# An antibody Fv against an acyl carrier-related protein

The starting design is an antibody Fv modelled on a peptide maturation system acyl carrier-related protein from Eubacteriales.

Target: MEQEKKLESIFEKYTNICFDDMDNRFKNIPLLDTELNIRPIILMLVLLDIESQYSIKLSRSKVINGEFSTFNSILKMIEEN

Starting design: VH: EVQLVQSGAEVKKPGESLKISCKGSGYTSTLFSFGWVRQMPGKGLEWMGMIFFGDSETRYSPSFQGQVTISADKSITTAYLQWSSLKASDTAMYYCARKSYLRDELGKFPWGQGTLVTVSS VL: DIVMTQTPLSSPVTLGQPASISCRSSQSLVKYNGDSKLSWLQQRPGQPPRLLIYKASNRASGVPDRFSGSGAGTDFTLKISRVEAEDVGVYYCMQYLNGPYTFGGGTKVEIK

The two are predicted to dock like this:
């Protein structure tokens, strides 16, 4: 999917993590969990770049409610916008 | 330079247990996997299984499921391959390999030096 | 399991001449419309395997540019543009799309 590939590139830019080489199960691991250990400030940069590159505005209530928590949940948010 | 150091060669008899190790040096990141690969004498490479250090989940190739146990100790960045009862057909070279999910490590993919296991009566 | 079929089994080559190794997978190695999850490994005599190429065409760190990978989907090629004495060994393709990962049967490159 072109949307998934773009999201992979955004994460690689800010986190040095290559999601395209990952088993799909890693795309369901919480980004803040010790396994991925992405700092909250980095996720905020990712959020801003997603909004810029996809030309969308993600619901802040959904972000706070934990939908902005895994690679796959974020991709779903993008696809629903 | 990141290297994987495997435990030394083993000479065993059928029916004995064995646990060999593969230690990664120099870092504590958990965003990688260790895989175990068998190479029987004069043969090609066979993927046995892998362990994801992040969640310690193991996945085995079907022919090795139930035949070996893969485990890890995250505190010392070490993966293990273990047999409860060795067979002569387990005689082989065993390699570990580390797959990183970090961009600046994708092109590195280090392999251990190998552990020769000889099982004979 | 994804079956990897590798040809030829042996590739004797004159020094300085090219070598070409083919690998075919039993199913597509493309995840989405993205990169093919295929690696090429080199095993020199008496040594562990070494990564040469990942994502079908990306050279790993420290790999000379005489090595190149091409192909996508199910058909892949490793080329050595000018074989050197140090290139003697067995070459394997490996898929990493789905566990369990699987290898081709290997191709022995030797100097004739």
């Amino acid at each position: 999917m072109e949307q998934e590939k773009k999201l992979e590139s955004i994460f690689e830019k800010y986190t040095n993590i290559c999601f395209d080489d990952m088993d799909n199960r890693f795309k369901n691991i919480p980004l803040l969990d010790t396994e991925l250990n992405i700092r909250p400030i980095i996720l905020m940069l990712v959020l801003l770049d997603i909004e810029s590159q996809y030309s969308i505005k993600l619901s802040r209530s959904k972000v706070i409610n934990g939908e902005f928590s895994t690679f796959n949940s974020i991709l779903k948010m993008i696809e629903e916008n | 330079e990141v290297q994987l150091v495997q435990s030394g060669a083993e000479v065993k008899k059928p029916g004995e247990s064995l646990k060999i190790s593969c230690k990664g040096s120099g870092y504590t990141s958990t965003l990688f996997s260790f895989g175990w690969v068998r190479q029987m004498p004069g043969k090609g490479l066979e993927w046995m299984g892998m362990i994801f250090f992040g969640d310690s989940e193991t996945r085995y190739s079907p022919s090795f499921q139930g035949q070996v146990t893969i485990s890890a100790d995250k505190s010392i960045t070490t993966a293990y391959l273990q047999w409860s009862s060795l067979k002569a057909s387990d005689t082989a070279m065993y390699y570990c390999a580390r797959k990183s999910y970090l961009r600046d490590e994708l092109g590195k993919f280090p392999w251990g030096q190998g552990t020769l296991v000889t099982v004979s009566s | 399991d994804i079956v990897m079929t590798q040809t030829p089994l042996s590739s004797p080559v004159t020094l300085g001449q090219p070598a070409s190794i083919s690998c075919r997978s039993s199913q597509s190695l493309v995840k989405y419309n993205g990169d093919s999850k295929l690696s090429w490994l080199q095993q020199r005599p008496g040594q562990p395997p070494r990564l040469l190429i990942y994502k079908a065409s990306n050279r790993a760190s420290g790999v000379p540019d005489r090595f190149s990978g091409s192909g996508a989907g199910t058909d892949f090629t490793l080329k050595i543009s000018r074989v050197e004495a140090e290139d003697v060994g067995v070459y394997y393709c490996m898929q990493y799309l789905n566990g369990p990962y699987t290898f081709g049967g290997g191709t022995k490159v030797e100097i004739k």

Binder residues are marked HC (heavy chain) or LC (light chain), and unmarked residues are the target's. Numbering runs sequentially along each chain.

HC L31 rests against I17, M22 and L36, while CDR-H2 faces D23, R25 and F26. CDR-H3 pairs its backbone with N16 and C18, and CDR-L1 lies by the acidic E4, D20 and D21. Every structure, gain, loss and tie here is computed rather than measured.

## CDR-H2, CDR-H3 and the neighboring light-chain loops

Trial 1 combines HC D55G and LC K55Y. The aspartate forms a salt bridge with R25, and the lysine grazes D20 and D21. Introduced together, the substitutions improve predicted affinity, and both enter the running best. The pose shifts and LC K31 gains a salt bridge with E12. Neither new residue makes much contact, so the benefit may come from repositioning.

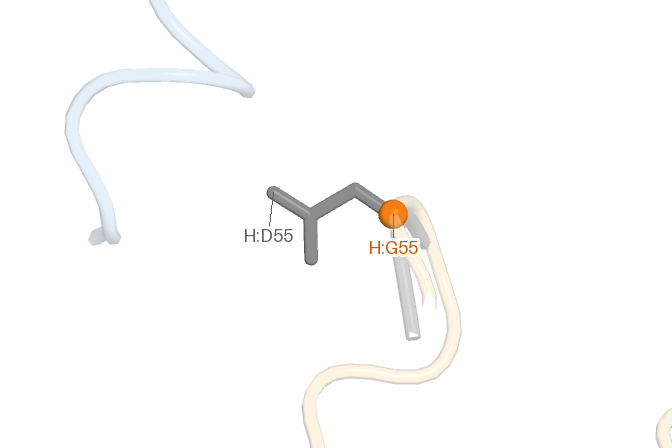
HC D55G, with the old binder laid onto the new pose, old side chain gray, new orange, and no target residue (blue elsewhere) near enough to draw. Throughout, dashed lines are the polar contacts of just the one model drawn; the text goes by what most predictions agree on, which may be fewer bonds.

Trial 2 makes HC R59D and HC Y101W. The arginine brushes D23, while the tyrosine lies against D21 and M22 and pairs its backbone with C18. The variant is predicted to bind far less avidly. Tryptophan keeps the tyrosine's contacts, but the aspartate finds no steady partner and LC K31 loses E12. Extra bulk or added negative charge could be responsible.

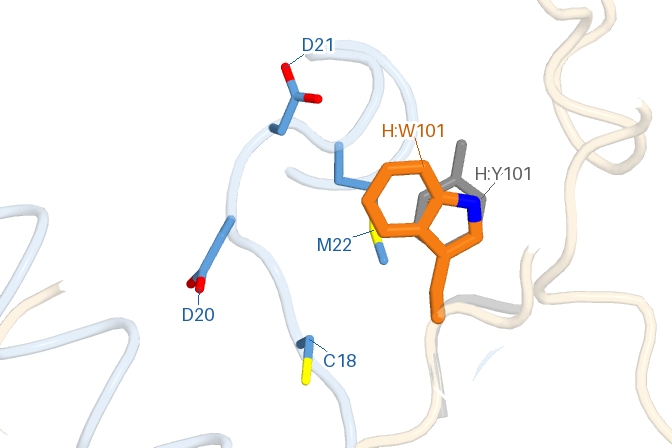
HC Y101W with target C18, D20, D21 and M22.

Trial 3 pairs HC R103S with LC Y32W. The arginine forms a salt bridge with E12 and hydrogen-bonds to N16; the tyrosine touches K5, K6 and S9. Predicted affinity worsens. Serine preserves the backbone pairing with N16 but cannot offer E12 a charge, and tryptophan reaches only S9. Either loss may matter.

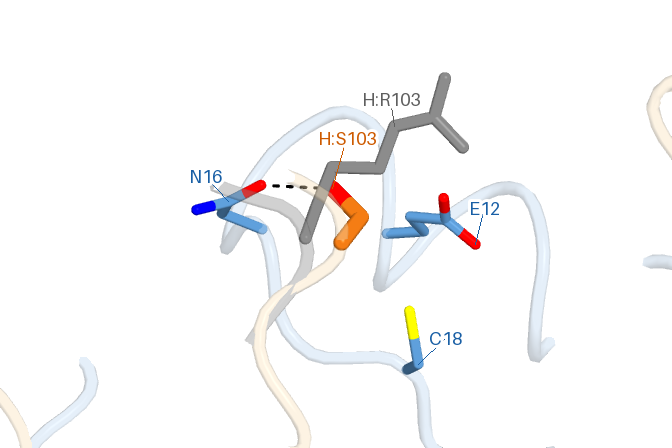
HC R103S with target E12, N16 and C18.

Trial 4 introduces HC E57L and HC D104S. The glutamate sits against the like-charged D23, and the aspartate hydrogen-bonds to N16. The modelled grip neither tightens nor loosens appreciably, so the running best stands. Leucine covers D23, R25 and F26, and serine still bonds to N16. Removing an apparent repulsion brings no clear net gain here.

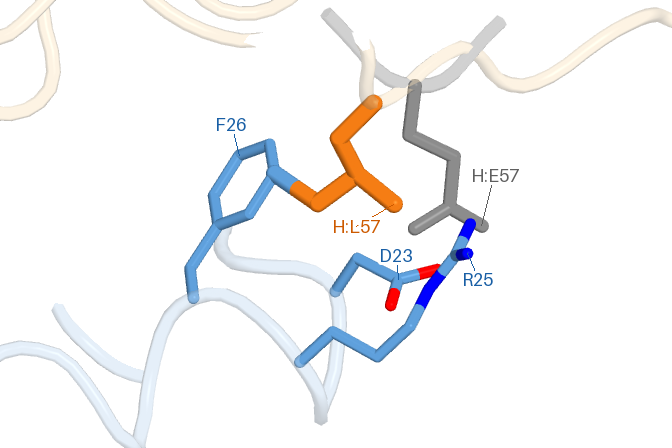
HC E57L with target D23, R25 and F26.

## The F26 patch and the target's N-terminal helix

Trial 5 tries HC E57L with LC Y32N, replacing the glutamate beside D23 and the tyrosine on K5, K6 and S9. The pair improves predicted binding and is carried forward. In a shifted pose, leucine lies on R25 and F26, while asparagine hydrogen-bonds to E8, D20 and the M1 backbone. Trial 4 suggests that this polar network matters more than the leucine, though neither substitution is tested alone.

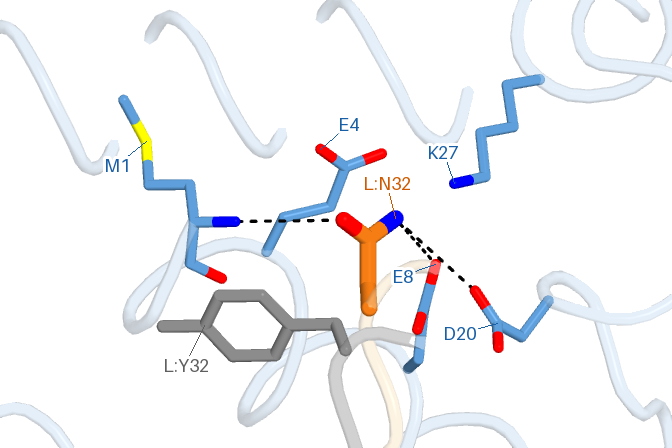
LC Y32N, old binder laid onto the new pose, with target M1, E4, E8, D20 and K27.

Trial 6 alters those same residues, the leucine on R25 and F26 and the asparagine linking M1, E8 and D20, through HC L57I and LC N32S. Predicted binding moves downward. Isoleucine keeps the leucine's partners, but serine only touches K5. It is probably too short to sustain the amide's hydrogen bonds.

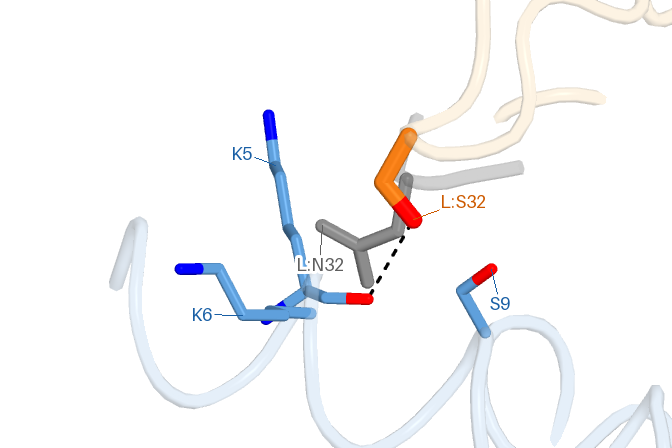
LC N32S, old binder laid onto the new pose, with target K5, K6 and S9.

Trial 7 combines HC G55N, at a glycine skimming E35, with HC L57I, at the leucine on R25 and F26. Computed affinity is compromised. Asparagine now touches F26, isoleucine retains only R25, and HC F52 loses M22. A new side chain and a beta-branched neighbor may disturb how the loop settles.

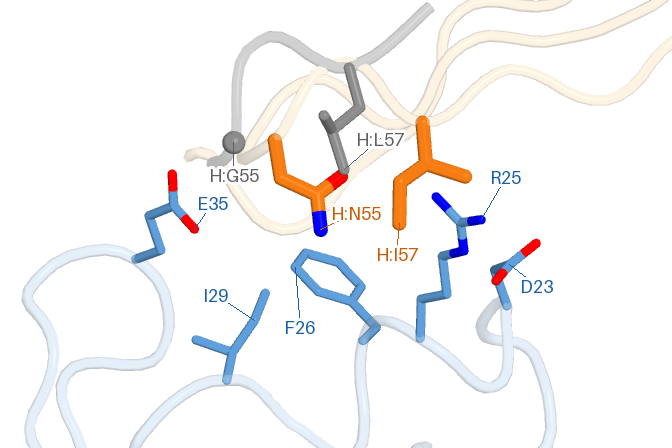
HC L57I and HC G55N with target D23, R25, F26, I29 and E35.

Trial 8 makes HC G54P and LC N33K. The glycine has only slight contact with E35, and the asparagine hydrogen-bonds to D20. This variant is expected to bind more avidly and becomes the running best. Proline nestles against I29, D33 and L36, while lysine keeps a backbone bond to D20 and adds a salt bridge with E12. Added packing and complementary charge plausibly both help.

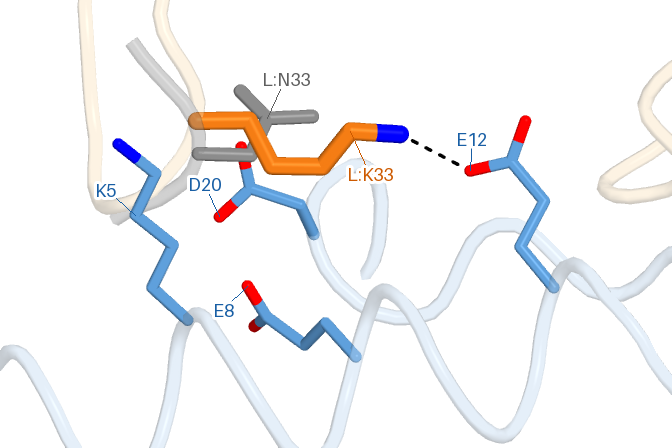
LC N33K with target K5, E8, E12 and D20.

Trial 9 introduces LC K31Y and LC K33R. The first lysine bonds to the backbones of D20 and M22; the second engages E12 and D20. Predicted affinity worsens. Tyrosine bonds to E8 instead, and arginine keeps E12 but trades D20 for S9. LC N32 loses its bonds to E4 and E8, suggesting that the larger residues disrupt the loop's network.

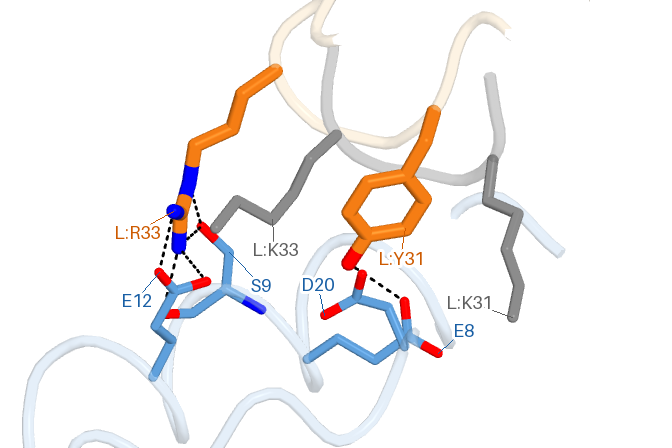
LC K31Y and LC K33R, old binder laid onto the new pose, with target E8, S9, E12 and D20.

## The center, from N16 to M22

Trial 10 pairs HC L57I with HC Y101D. The leucine touches F26, and the tyrosine contacts C18, D21 and M22. The modelled grip loosens greatly. Isoleucine touches R25 and F26, while aspartate keeps C18 and M22 but loses D21. Exchanging a ring for a negative charge beside an acidic residue is a likely cost, although HC L57I may contribute.

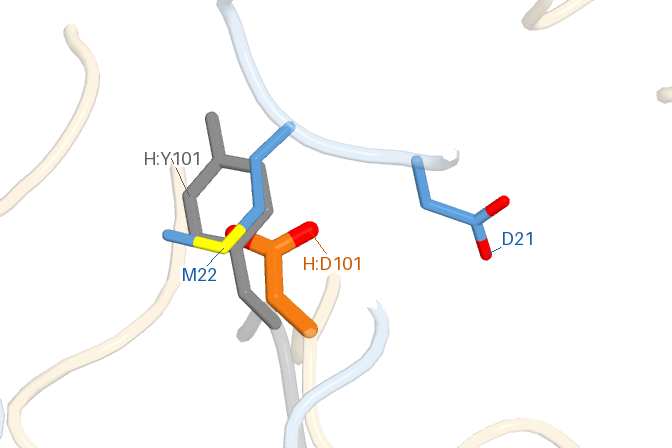
HC Y101D with target D21 and M22.

Trial 11 makes HC Y101L and HC D104G, replacing the tyrosine over D21 and M22 and the aspartate bonded to N16. The pair severely impairs predicted binding. Leucine also keeps C18 and M22 without reaching D21, and glycine scarcely meets N16. Hydrophobicity alone may not replace the ring, and glycine may make the loop too flexible.

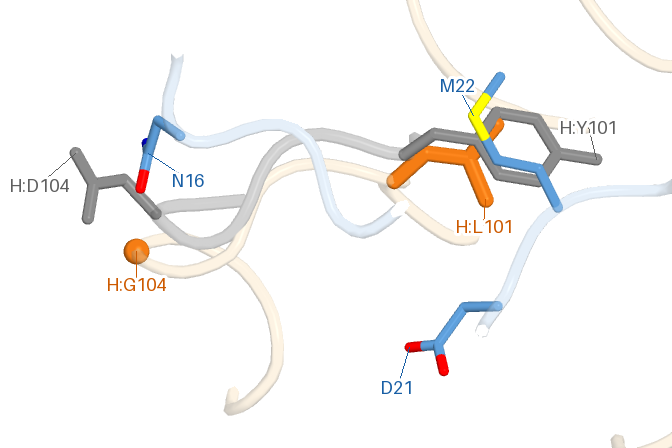
HC Y101L and HC D104G with target N16, D21 and M22.

Trial 12 combines HC L31M, at the leucine on I17, M22 and L36, with HC D104R, at the aspartate bonded to N16. Predicted binding shows no clear movement, and neither is kept. Methionine adds F19 to the leucine's contacts, and arginine still bonds to N16. The tolerated reversal suggests that charge is not decisive at HC 104.

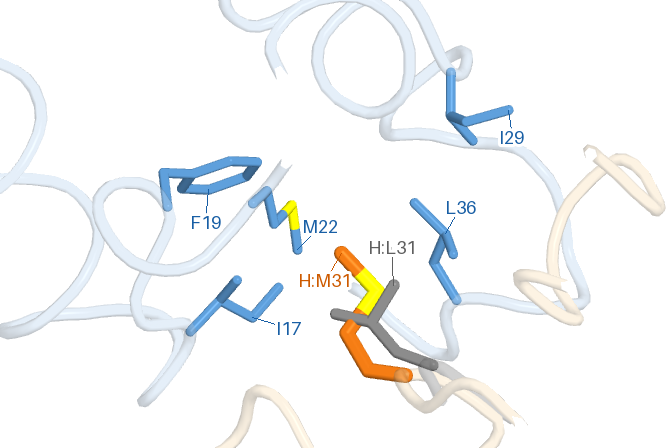
HC L31M with target I17, F19, M22, I29 and L36.

## The acidic face and the L36 edge

Trial 13 introduces LC Y55V and LC G99D. The tyrosine hydrogen-bonds to D21, and the glycine's backbone bonds to D23. Computed affinity is roughly conserved, leaving the running best unchanged. Valine has no stable contact, and aspartate only grazes D23. The lost bonds may be minor, or offset by new contacts such as HC K99 bonding to the D21 backbone.

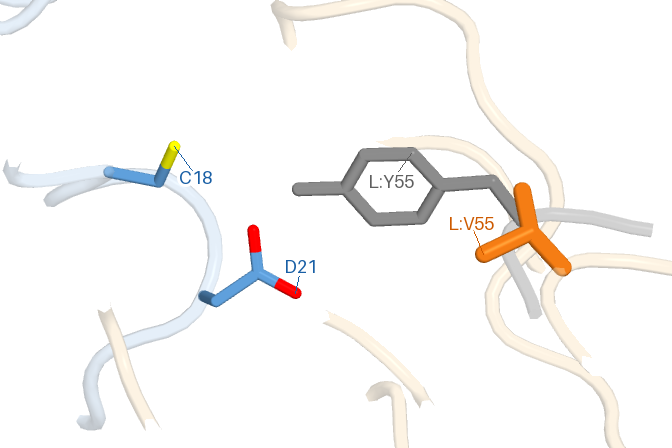
LC Y55V with target C18 and D21.

Trial 14 makes HC P54A and LC Y55K, replacing the proline on I29, D33 and L36 and the tyrosine on D21. The variant is predicted to bind less avidly. Alanine touches only E35, and lysine finds no lasting partner. Since trial 13 tolerates losing the tyrosine, the missing proline is the likelier cause.

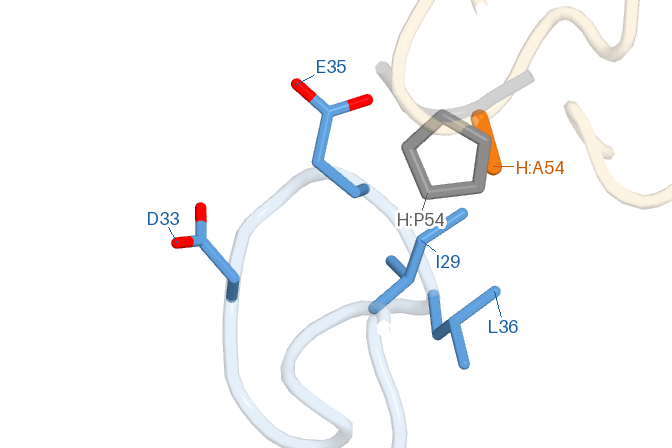
HC P54A with target I29, D33, E35 and L36.

Trial 15 pairs LC N32Y with LC K33R. The asparagine bonds to M1, E4, E8 and D20, and the lysine engages E12 and D20. Predicted affinity worsens. Tyrosine touches only K5, and arginine makes no steady contact. Preserving positive charge seems insufficient when the loop no longer presents it to a partner.

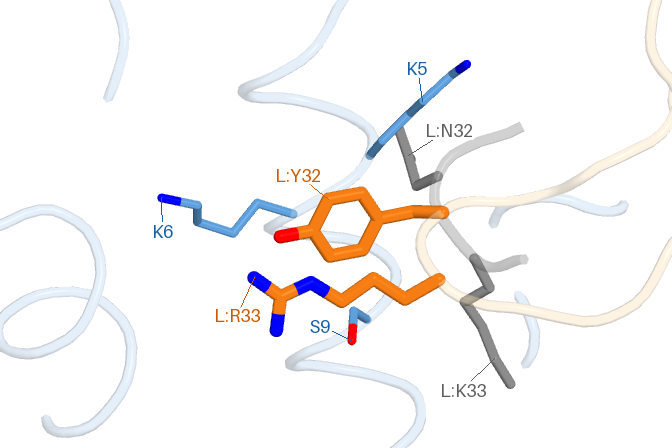
LC N32Y and LC K33R, old binder laid onto the new pose, with target K5, K6 and S9.

Trial 16 combines HC L31K, at the leucine on I17, M22 and L36, with LC N32D, at the asparagine among E4, E8 and D20. The modelled grip loosens sharply. Lysine bonds to the L36 backbone but gives up M22, while aspartate loses the amide's hydrogen bonds and faces acidic neighbors. Both repulsion and the cost of placing charge on a hydrophobic patch probably contribute.

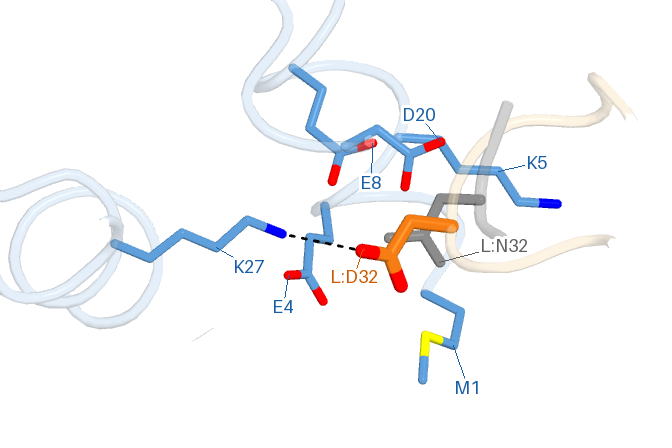
LC N32D with target M1, E4, K5, E8, D20 and K27.

## The whole interface

The best design overall comes from trial 8 and carries HC G54P, HC D55G, HC E57L, LC Y32N, LC N33K and LC K55Y. Its interface is confidently modelled, and its predicted binding is far better than the start's.

Final design: VH: EVQLVQSGAEVKKPGESLKISCKGSGYTSTLFSFGWVRQMPGKGLEWMGMIFFPGSLTRYSPSFQGQVTISADKSITTAYLQWSSLKASDTAMYYCARKSYLRDELGKFPWGQGTLVTVSS VL: DIVMTQTPLSSPVTLGQPASISCRSSQSLVKNKGDSKLSWLQQRPGQPPRLLIYYASNRASGVPDRFSGSGAGTDFTLKISRVEAEDVGVYYCMQYLNGPYTFGGGTKVEIK

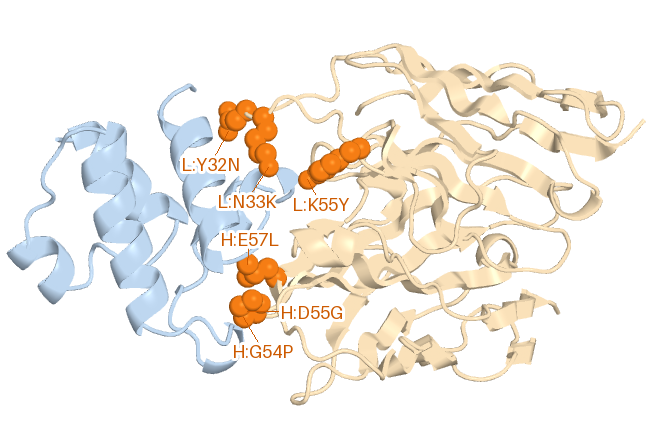
The final complex, target pale blue and binder pale orange, with side chains that differ from the start as orange spheres.

Because substitutions come in pairs, each position's preference remains an inference. The predictions favor nonpolar side chains over I17, M22, F26, I29 and L36, supplied by HC L31, HC F52, HC P54 and HC L57, with glycine at HC 55. In CDR-H3 they favor backbone pairing with N16 and C18, tyrosine at HC 101 over D21 and M22, and arginine at HC 103 beside E12. On the acidic face they favor a neutral amide at LC 32, flanked by lysines at LC 31 and LC 33.

HC 104 and LC 55 appear more forgiving. The predictions argue against replacing HC Y101, and against isoleucine at HC 57, charge at HC 31, and an acidic, bulky or very short side chain at LC 32.